Interviewer: The target is a formiminotransferase N-terminal subdomain domain-containing protein from a Candidatus Poseidoniales archaeon: MTSPLVECVPNISEGRDLATIEAIVDAVRSTDGCTVLGVEPDADYHRTVITFAGPPESVVEGAIALIEASVAMLDMRQHSGEHPRLGVVDVCPFIPLRDVSMEACADMARTVVARLAERGDIPLFPVRCCSVVR

The starting design is a 71-residue minibinder: QSELEQLRYQFGAIYRGARFNGEKLDYGDLDYDEVMKEDLSEEEEKELIKKIKIFFEKNKDNKIVKIILGN

This is the structural model for those sequences.
Amino acid sequence: MTSPLVECVPNISEGRDLATIEAIVDAVRSTDGCTVLGVEPDADYHRTVITFAGPPESVVEGAIALIEASVAMLDMRQHSGEHPRLGVVDVCPFIPLRDVSMEACADMARTVVARLAERGDIPLFPVRCCSVVR
Amino acid sequence: QSELEQLRYQFGAIYRGARFNGEKLDYGDLDYDEVMKEDLSEEEEKELIKKIKIFFEKNKDNKIVKIILGN
């Protein structure tokens, strides 16, 4: 009997400060059930792709932890303030790897957004579940 | 969700995970672009599914593969 497994592939707006990147990644590592599979900084695009996986409930918590750490640690002044489409986490797709439906992944994305909105002191980010990921 | 779609997600996760962790996998003749090629005939899909499963079996002892496939 296998357990459900979901992959999450957030992109954070820091590709150069490795200490900051590692601190954000550590928020995921510290979330029970989450396994970090990759950290890919890109200094030219000033972005880092972080890949982690785990059971759906764990991945929801890991995504929230990563977003909260990103907001706390990244300098928002480098982005346009009027229409902040350039958030600290631009994309956060949830990918069904094993025993999880696409609909469940969409619900996970909605759960993350709802939980962040309840905080009230964290800027809202577009967090999207993309069903097609290479 | 079709069987091929699920295998593609698993293959992609294995591909990225192995690359990021310096793991060497035996791809044989299979590559990423072939796995993700769209508009396959029914026969092409069947053959691709078979190739992906062979790749999974060849690499079943790899730590990234174990994580993704639940070995």

Where do they meet?

Designer: Mostly on the target's strands. In the binder's first helix, Y9, Q10 and A13 meet target I95 to L97, R16 pairs with target E7, and F20 and N21 reach the strand carrying L37. In its fourth helix, I67 and I68 hydrogen-bond through their backbone to target R98. Every structure and binding outcome here is a prediction from a modeled interface, with nothing measured.

Interviewer: Take Q1L, Y9F and L69Y. Binder Y9 rests on target I95, P96 and S131, bonding to the S131 backbone. Q1 grazes target P96, V100 and M102, and L69 grazes R98.

Designer: The set is predicted to be harmless, so the start remains the incumbent, our best so far. L1 settles against target P96 and M102, F9 against I95, P96 and R134, and Y69 only brushes R98. The swaps could be individually neutral or cancel out.

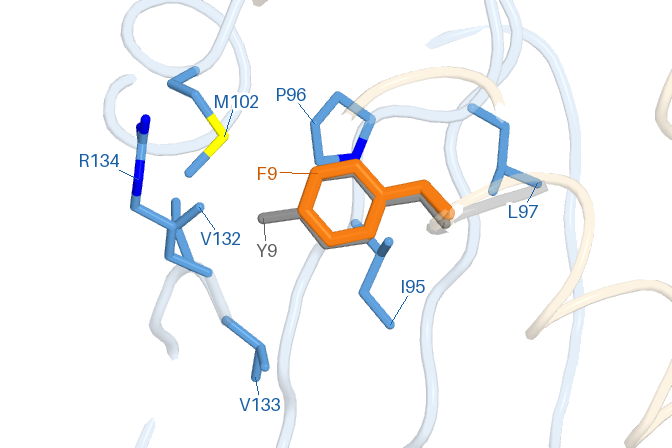
Y9F near target I95, P96 and R134, with the old side chain gray, the new one orange and target residues blue. Throughout, dashed lines are the polar contacts of just the one model drawn; only those that persist from model to model count as bonds in the text.

Interviewer: What about Q6W, Y9I and Q10Y? Besides Y9's contacts, Q6 skims target L97 to D99, and Q10 bonds to the L97 backbone.

Designer: They are predicted to be harmful. The binder shifts: W6 and Y10 lean on target L97, Y10 keeping the bond, while binder A13 and I68 lose it. I9 leaves I95 and P96. The new rings may displace useful packing.

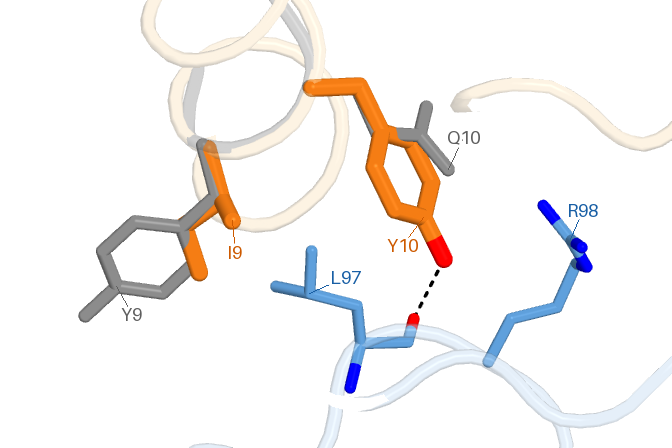
Y9I and Q10Y by target L97 and R98, with the old binder overlaid on the new pose.

Interviewer: And Q1L, Y9W and Q10W, at positions facing target P96 and L97?

Designer: That is predicted to be very harmful, with no reliable placement of the binder. Neighboring tryptophans may be too bulky, though neither is tested alone.

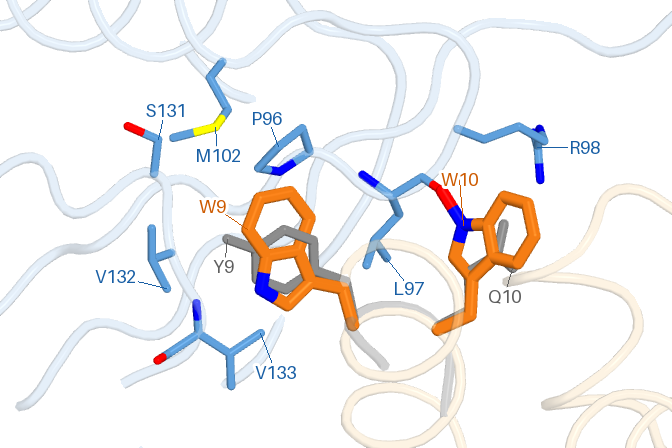
Y9W and Q10W near target P96, L97 and M102.

Interviewer: Consider Y9K, G17A and R19S. Y9 covers target I95 and P96, G17 lightly meets L37, and R19 has no regular partner.

Designer: The prediction is harmful, and the binding position is uncertain. Lysine would bring charge to a nonpolar patch, but the other swaps may contribute.

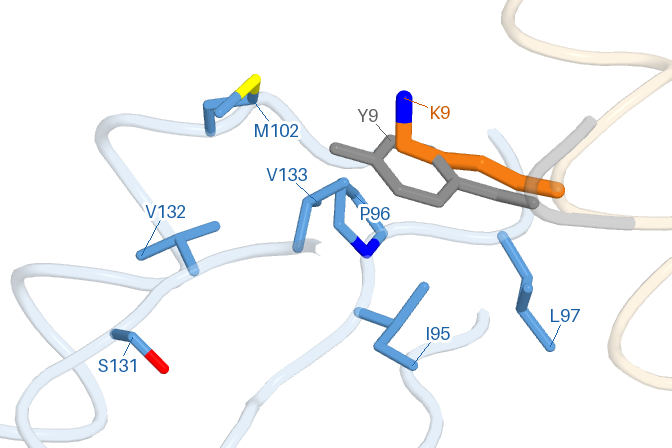
Y9K near target I95, P96 and S131.

Interviewer: G70E alone? That loop glycine brushes target T2 and R98.

Designer: It is predicted to be harmful. E70 only grazes R98, forming no salt bridge. The contacts don't explain the loss; perhaps the loop needs glycine's flexibility.

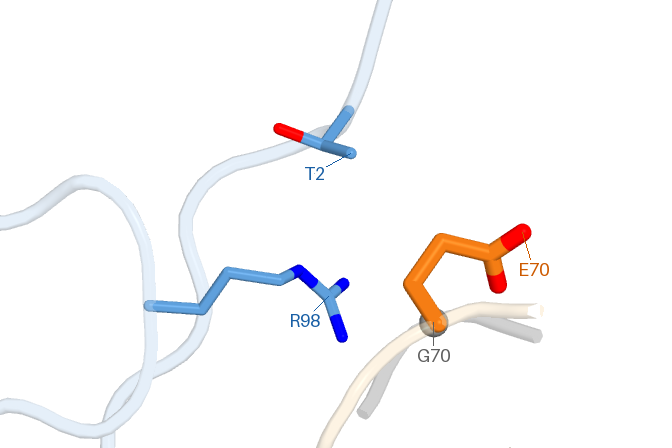
G70E beside target T2 and R98.

Interviewer: How does Q6D fare, given Q6's light touch on target L97 to D99?

Designer: It is predicted to be harmless, without a gain. The shorter aspartate has no lasting contact, suggesting Q6 contributes little in this design.

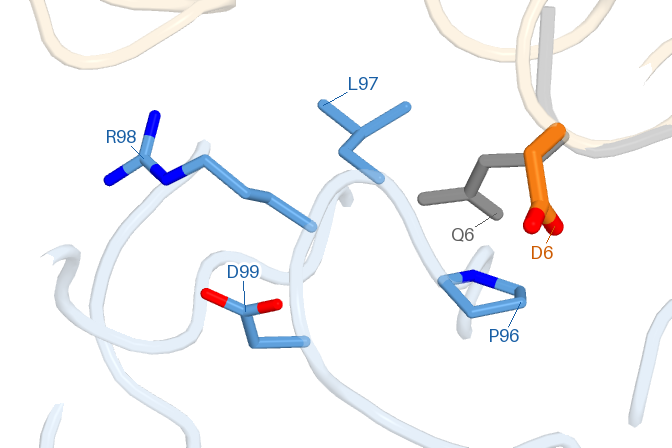
Q6D near target P96 to D99.

Interviewer: R19M replaces an arginine with no consistent partner.

Designer: Harmless, by the prediction. Methionine finds no partner either, which probably explains why nothing changes.

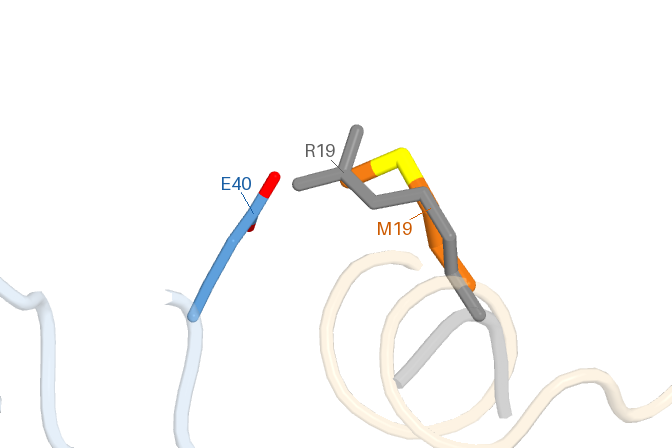
R19M near target E40.

Interviewer: What of Q1M with Y32M? Q1 skims target P96, V100 and M102, while Y32, in the second helix, makes no stable contact.

Designer: The pair is predicted to be harmless. M1 lies against target P96, binder Y9 picks up V133, and M32 stays unengaged. That extra packing seems to add little, and the start is still the incumbent.

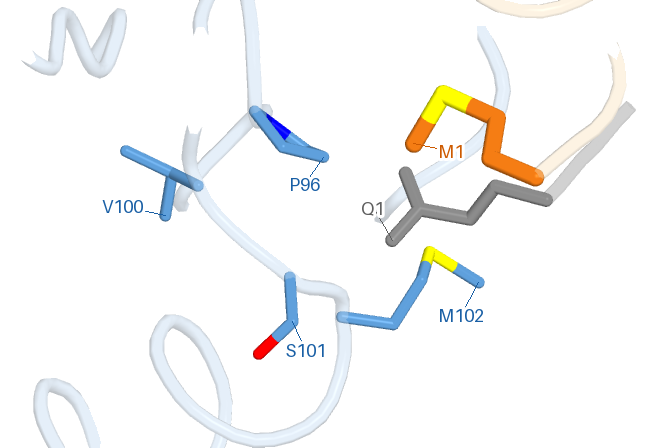
Q1M near target P96, V100 and M102.

Interviewer: Now Q10E and G17D. Q10 bonds to the backbone of target L97, and G17 sits just against L37.

Designer: These are predicted to be severely harmful, leaving no dependable pose. Glutamate cannot donate a hydrogen bond as glutamine does, and aspartate puts bulk and charge beside a leucine. Either could be responsible.

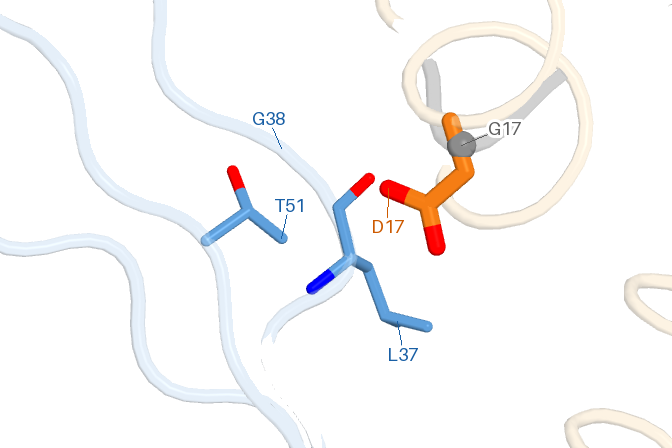
G17D near target L37, G38 and T51, with the variant overlaid on the earlier pose.

Interviewer: And Y9F by itself? The tyrosine sits on target I95 and P96 and bonds to S131.

Designer: This swap is predicted to be helpful and gives us a new incumbent. F9 keeps I95 and P96 without the S131 bond. Binder Q1 now rests on target M102, and Q6 bonds to the P96 backbone. Losing the hydroxyl may let the helix seat better on this nonpolar patch. Q1L or L69Y apparently masks that benefit in the earlier combination.

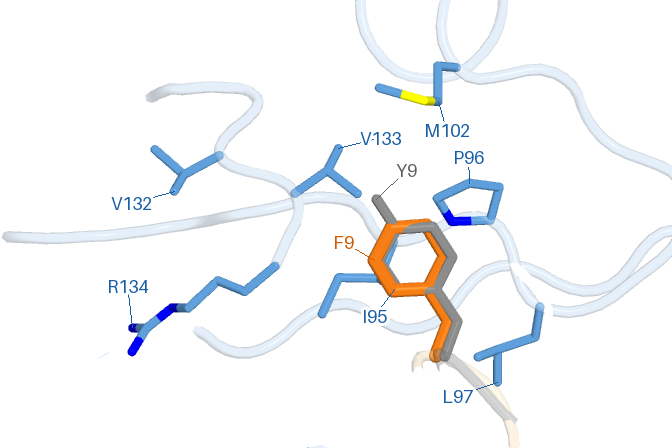
Y9F near target I95, P96 and M102.

Interviewer: From there, R16H and F20A. R16 forms a salt bridge with target E7, and F20 lies across L37, G38 and V39.

Designer: Together they are predicted to be helpful, and both carry forward. H16 has no steady partner, while A20 meets target E40. A smaller residue at 20 may fit the strand well enough to outweigh the lost bridge, but neither swap is isolated.

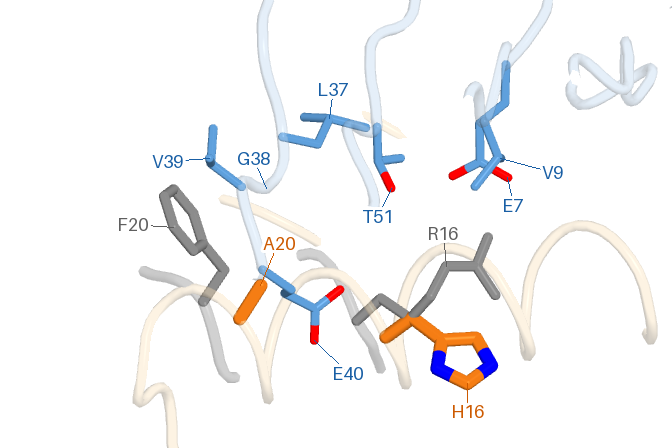
F20A and R16H near target E7, L37, G38 and E40.

Interviewer: Then F9L, Q10N and I67Q? F9 contacts target I95, P96 and V133, Q10 bonds to L97, and I67 touches L37 while its backbone bonds to R98.

Designer: The variant is predicted to be very harmful, and its pose is unresolved. It removes a ring, shortens a hydrogen-bonding side chain and makes a nonpolar contact polar, so blame can't be assigned.

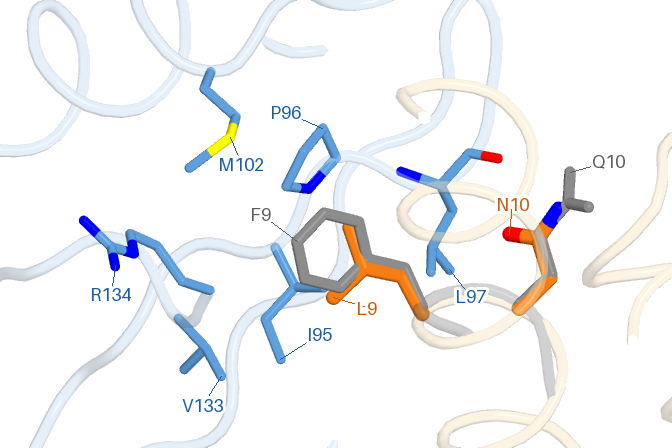
F9L and Q10N near target I95, P96 and L97, with the variant overlaid on the earlier pose.

Interviewer: How about F9I, A13L and N21L? F9 covers target I95, P96 and V133, A13 nestles against L97, and N21 bonds to the L37 backbone.

Designer: Strongly harmful is the prediction, with no trustworthy docking position. Leucine may overfill the space at 13 and cannot make asparagine's side-chain bond at 21. The missing ring could matter too.

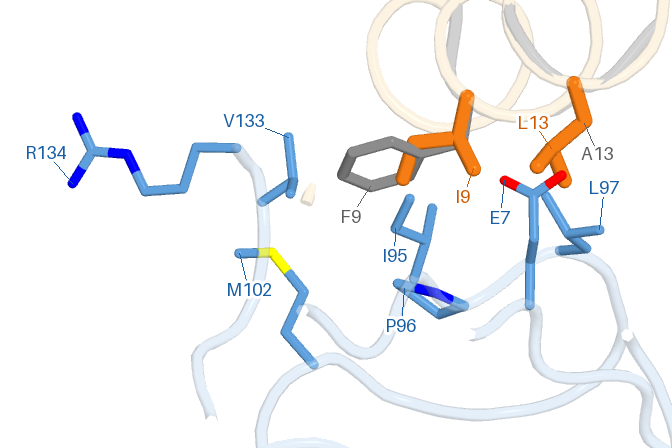
F9I and A13L near target I95, P96 and L97, with the variant overlaid on the earlier pose.

Interviewer: Take G12A, H16R and D29G. None of the old residues, in the first helix or the loop at 29, holds the target steadily.

Designer: They are predicted to be helpful, and this variant becomes the incumbent. R16 regains the bridge to target E7 and lies against V9 and T51. Binder R19 now bridges to E40, though F9 loses V133. A12 and G29 have no regular contacts. The arginines plausibly drive the gain by pairing with acidic residues, but alanine may also stabilize the helix.

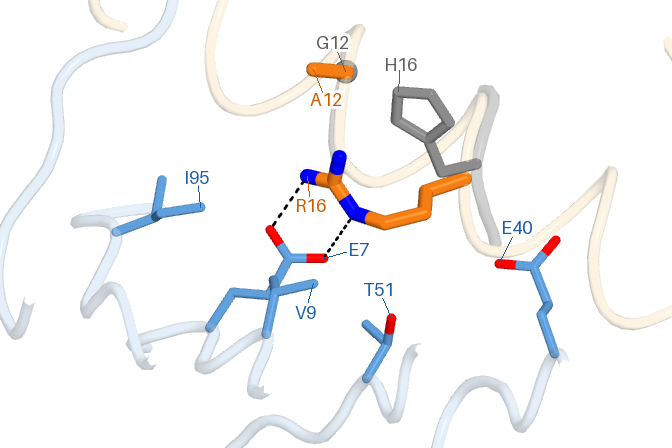
H16R and G12A near target E7, V9, E40 and T51.

Interviewer: What happens with F9W, R16F and E38K? F9 now lies on target I95, P96 and M102, R16 engages E7, V9 and T51, and the binder's loop residue E38 has no partner.

Designer: That combination is predicted to be very harmful. W9 keeps the same neighbors, but F16 merely brushes target E40, binder Q1 loses M102, and K38 stays free. Losing R16's bridge and packing is a likely cause, although the earlier H16 variant manages without them, so the rings' bulk may also count.

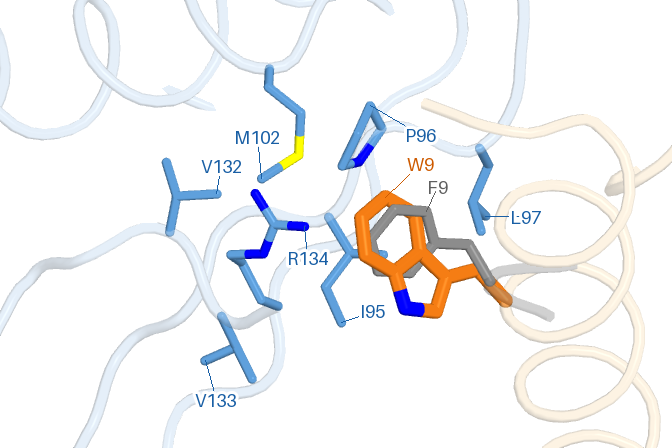
F9W near target I95, P96 and M102.

Interviewer: D61N changes a loop residue with no lasting target contact.

Designer: It is predicted to be harmless and isn't kept. N61 is equally detached, presumably too remote to matter, though binder F9 regains target V133.

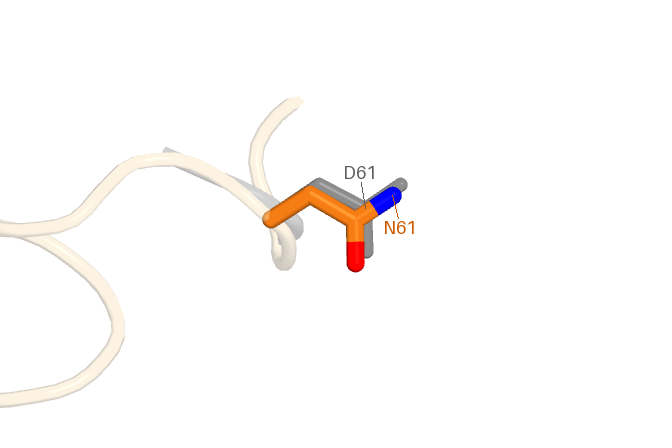
D61N, with no target residue close enough to draw.

Interviewer: And Q6V, A13G and E38R? Q6 now bonds to the backbone of target P96 and L97, A13 rests on L97, and binder E38 is unengaged.

Designer: The outcome is predicted to be harmful. V6 only skims target L97, G13 grazes E7, and R38 finds nothing. Binder I68 gains L37, but that probably can't replace Q6's bonds and A13's packing.

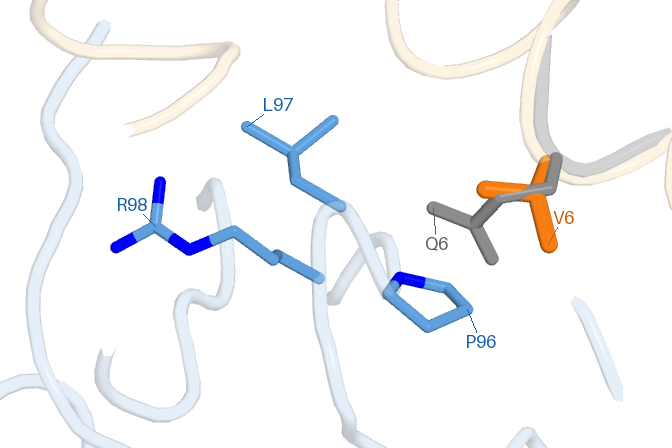
Q6V beside target P96, L97 and R98.

Interviewer: What about E38A alone, at that same unpartnered binder position?

Designer: The swap is predicted to be harmless, so the incumbent stands. A38 makes no steady contact either, suggesting this side chain matters little to the interface.

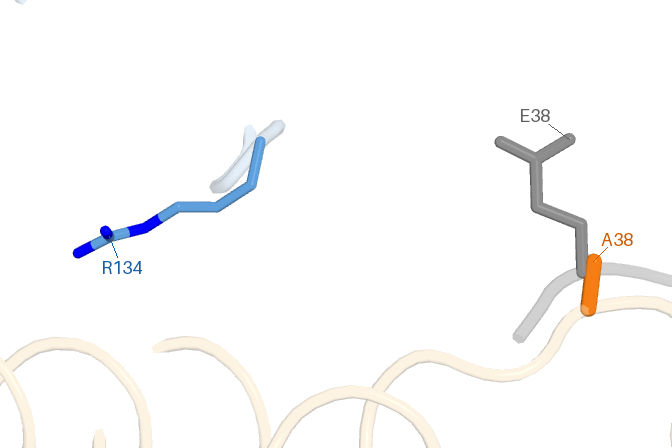
E38A near target R134.

Interviewer: Which design comes out best overall?

Designer: The one carrying Y9F, G12A, F20A and D29G, with R16 restored. It is predicted to bind far better than the start, with a confidently modeled interface. Its sequence is: QSELEQLRFQFAAIYRGARANGEKLDYGGLDYDEVMKEDLSEEEEKELIKKIKIFFEKNKDNKIVKIILGN

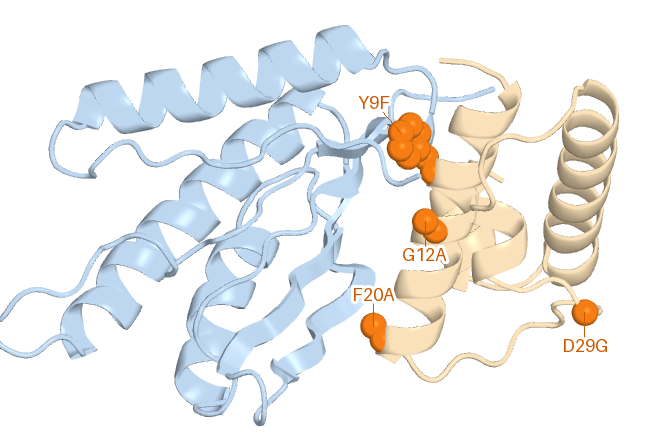
The final complex, with the target pale blue, the binder pale orange and side chains that differ from the start as orange spheres.

Interviewer: So what does this target want from a binder?

Designer: The predictions favor nonpolar packing surrounded by backbone hydrogen bonds and salt bridges. Phenylalanine at binder position 9, over target I95, P96 and M102, is the only gain isolated to one swap. Small alanines suit 13, against target L97, and 20, against G38 and E40.

The favored design has glutamines at 1, 6 and 10 bonding to the backbone of target V100, P96 and L97, and N21 bonding to that of L37. Binder I67 and I68 cover target L37 and L97 while holding R98 through their backbone. For charge, binder R16 and R19 meet target E7 and E40, and binder E5 meets R134.

The predictions disfavor glutamate at 70. More tentatively, since those swaps come in groups, they argue against replacing Q10, changing the size of A13, enlarging G17, putting phenylalanine at 16, or giving position 9 an aliphatic, charged or oversized side chain.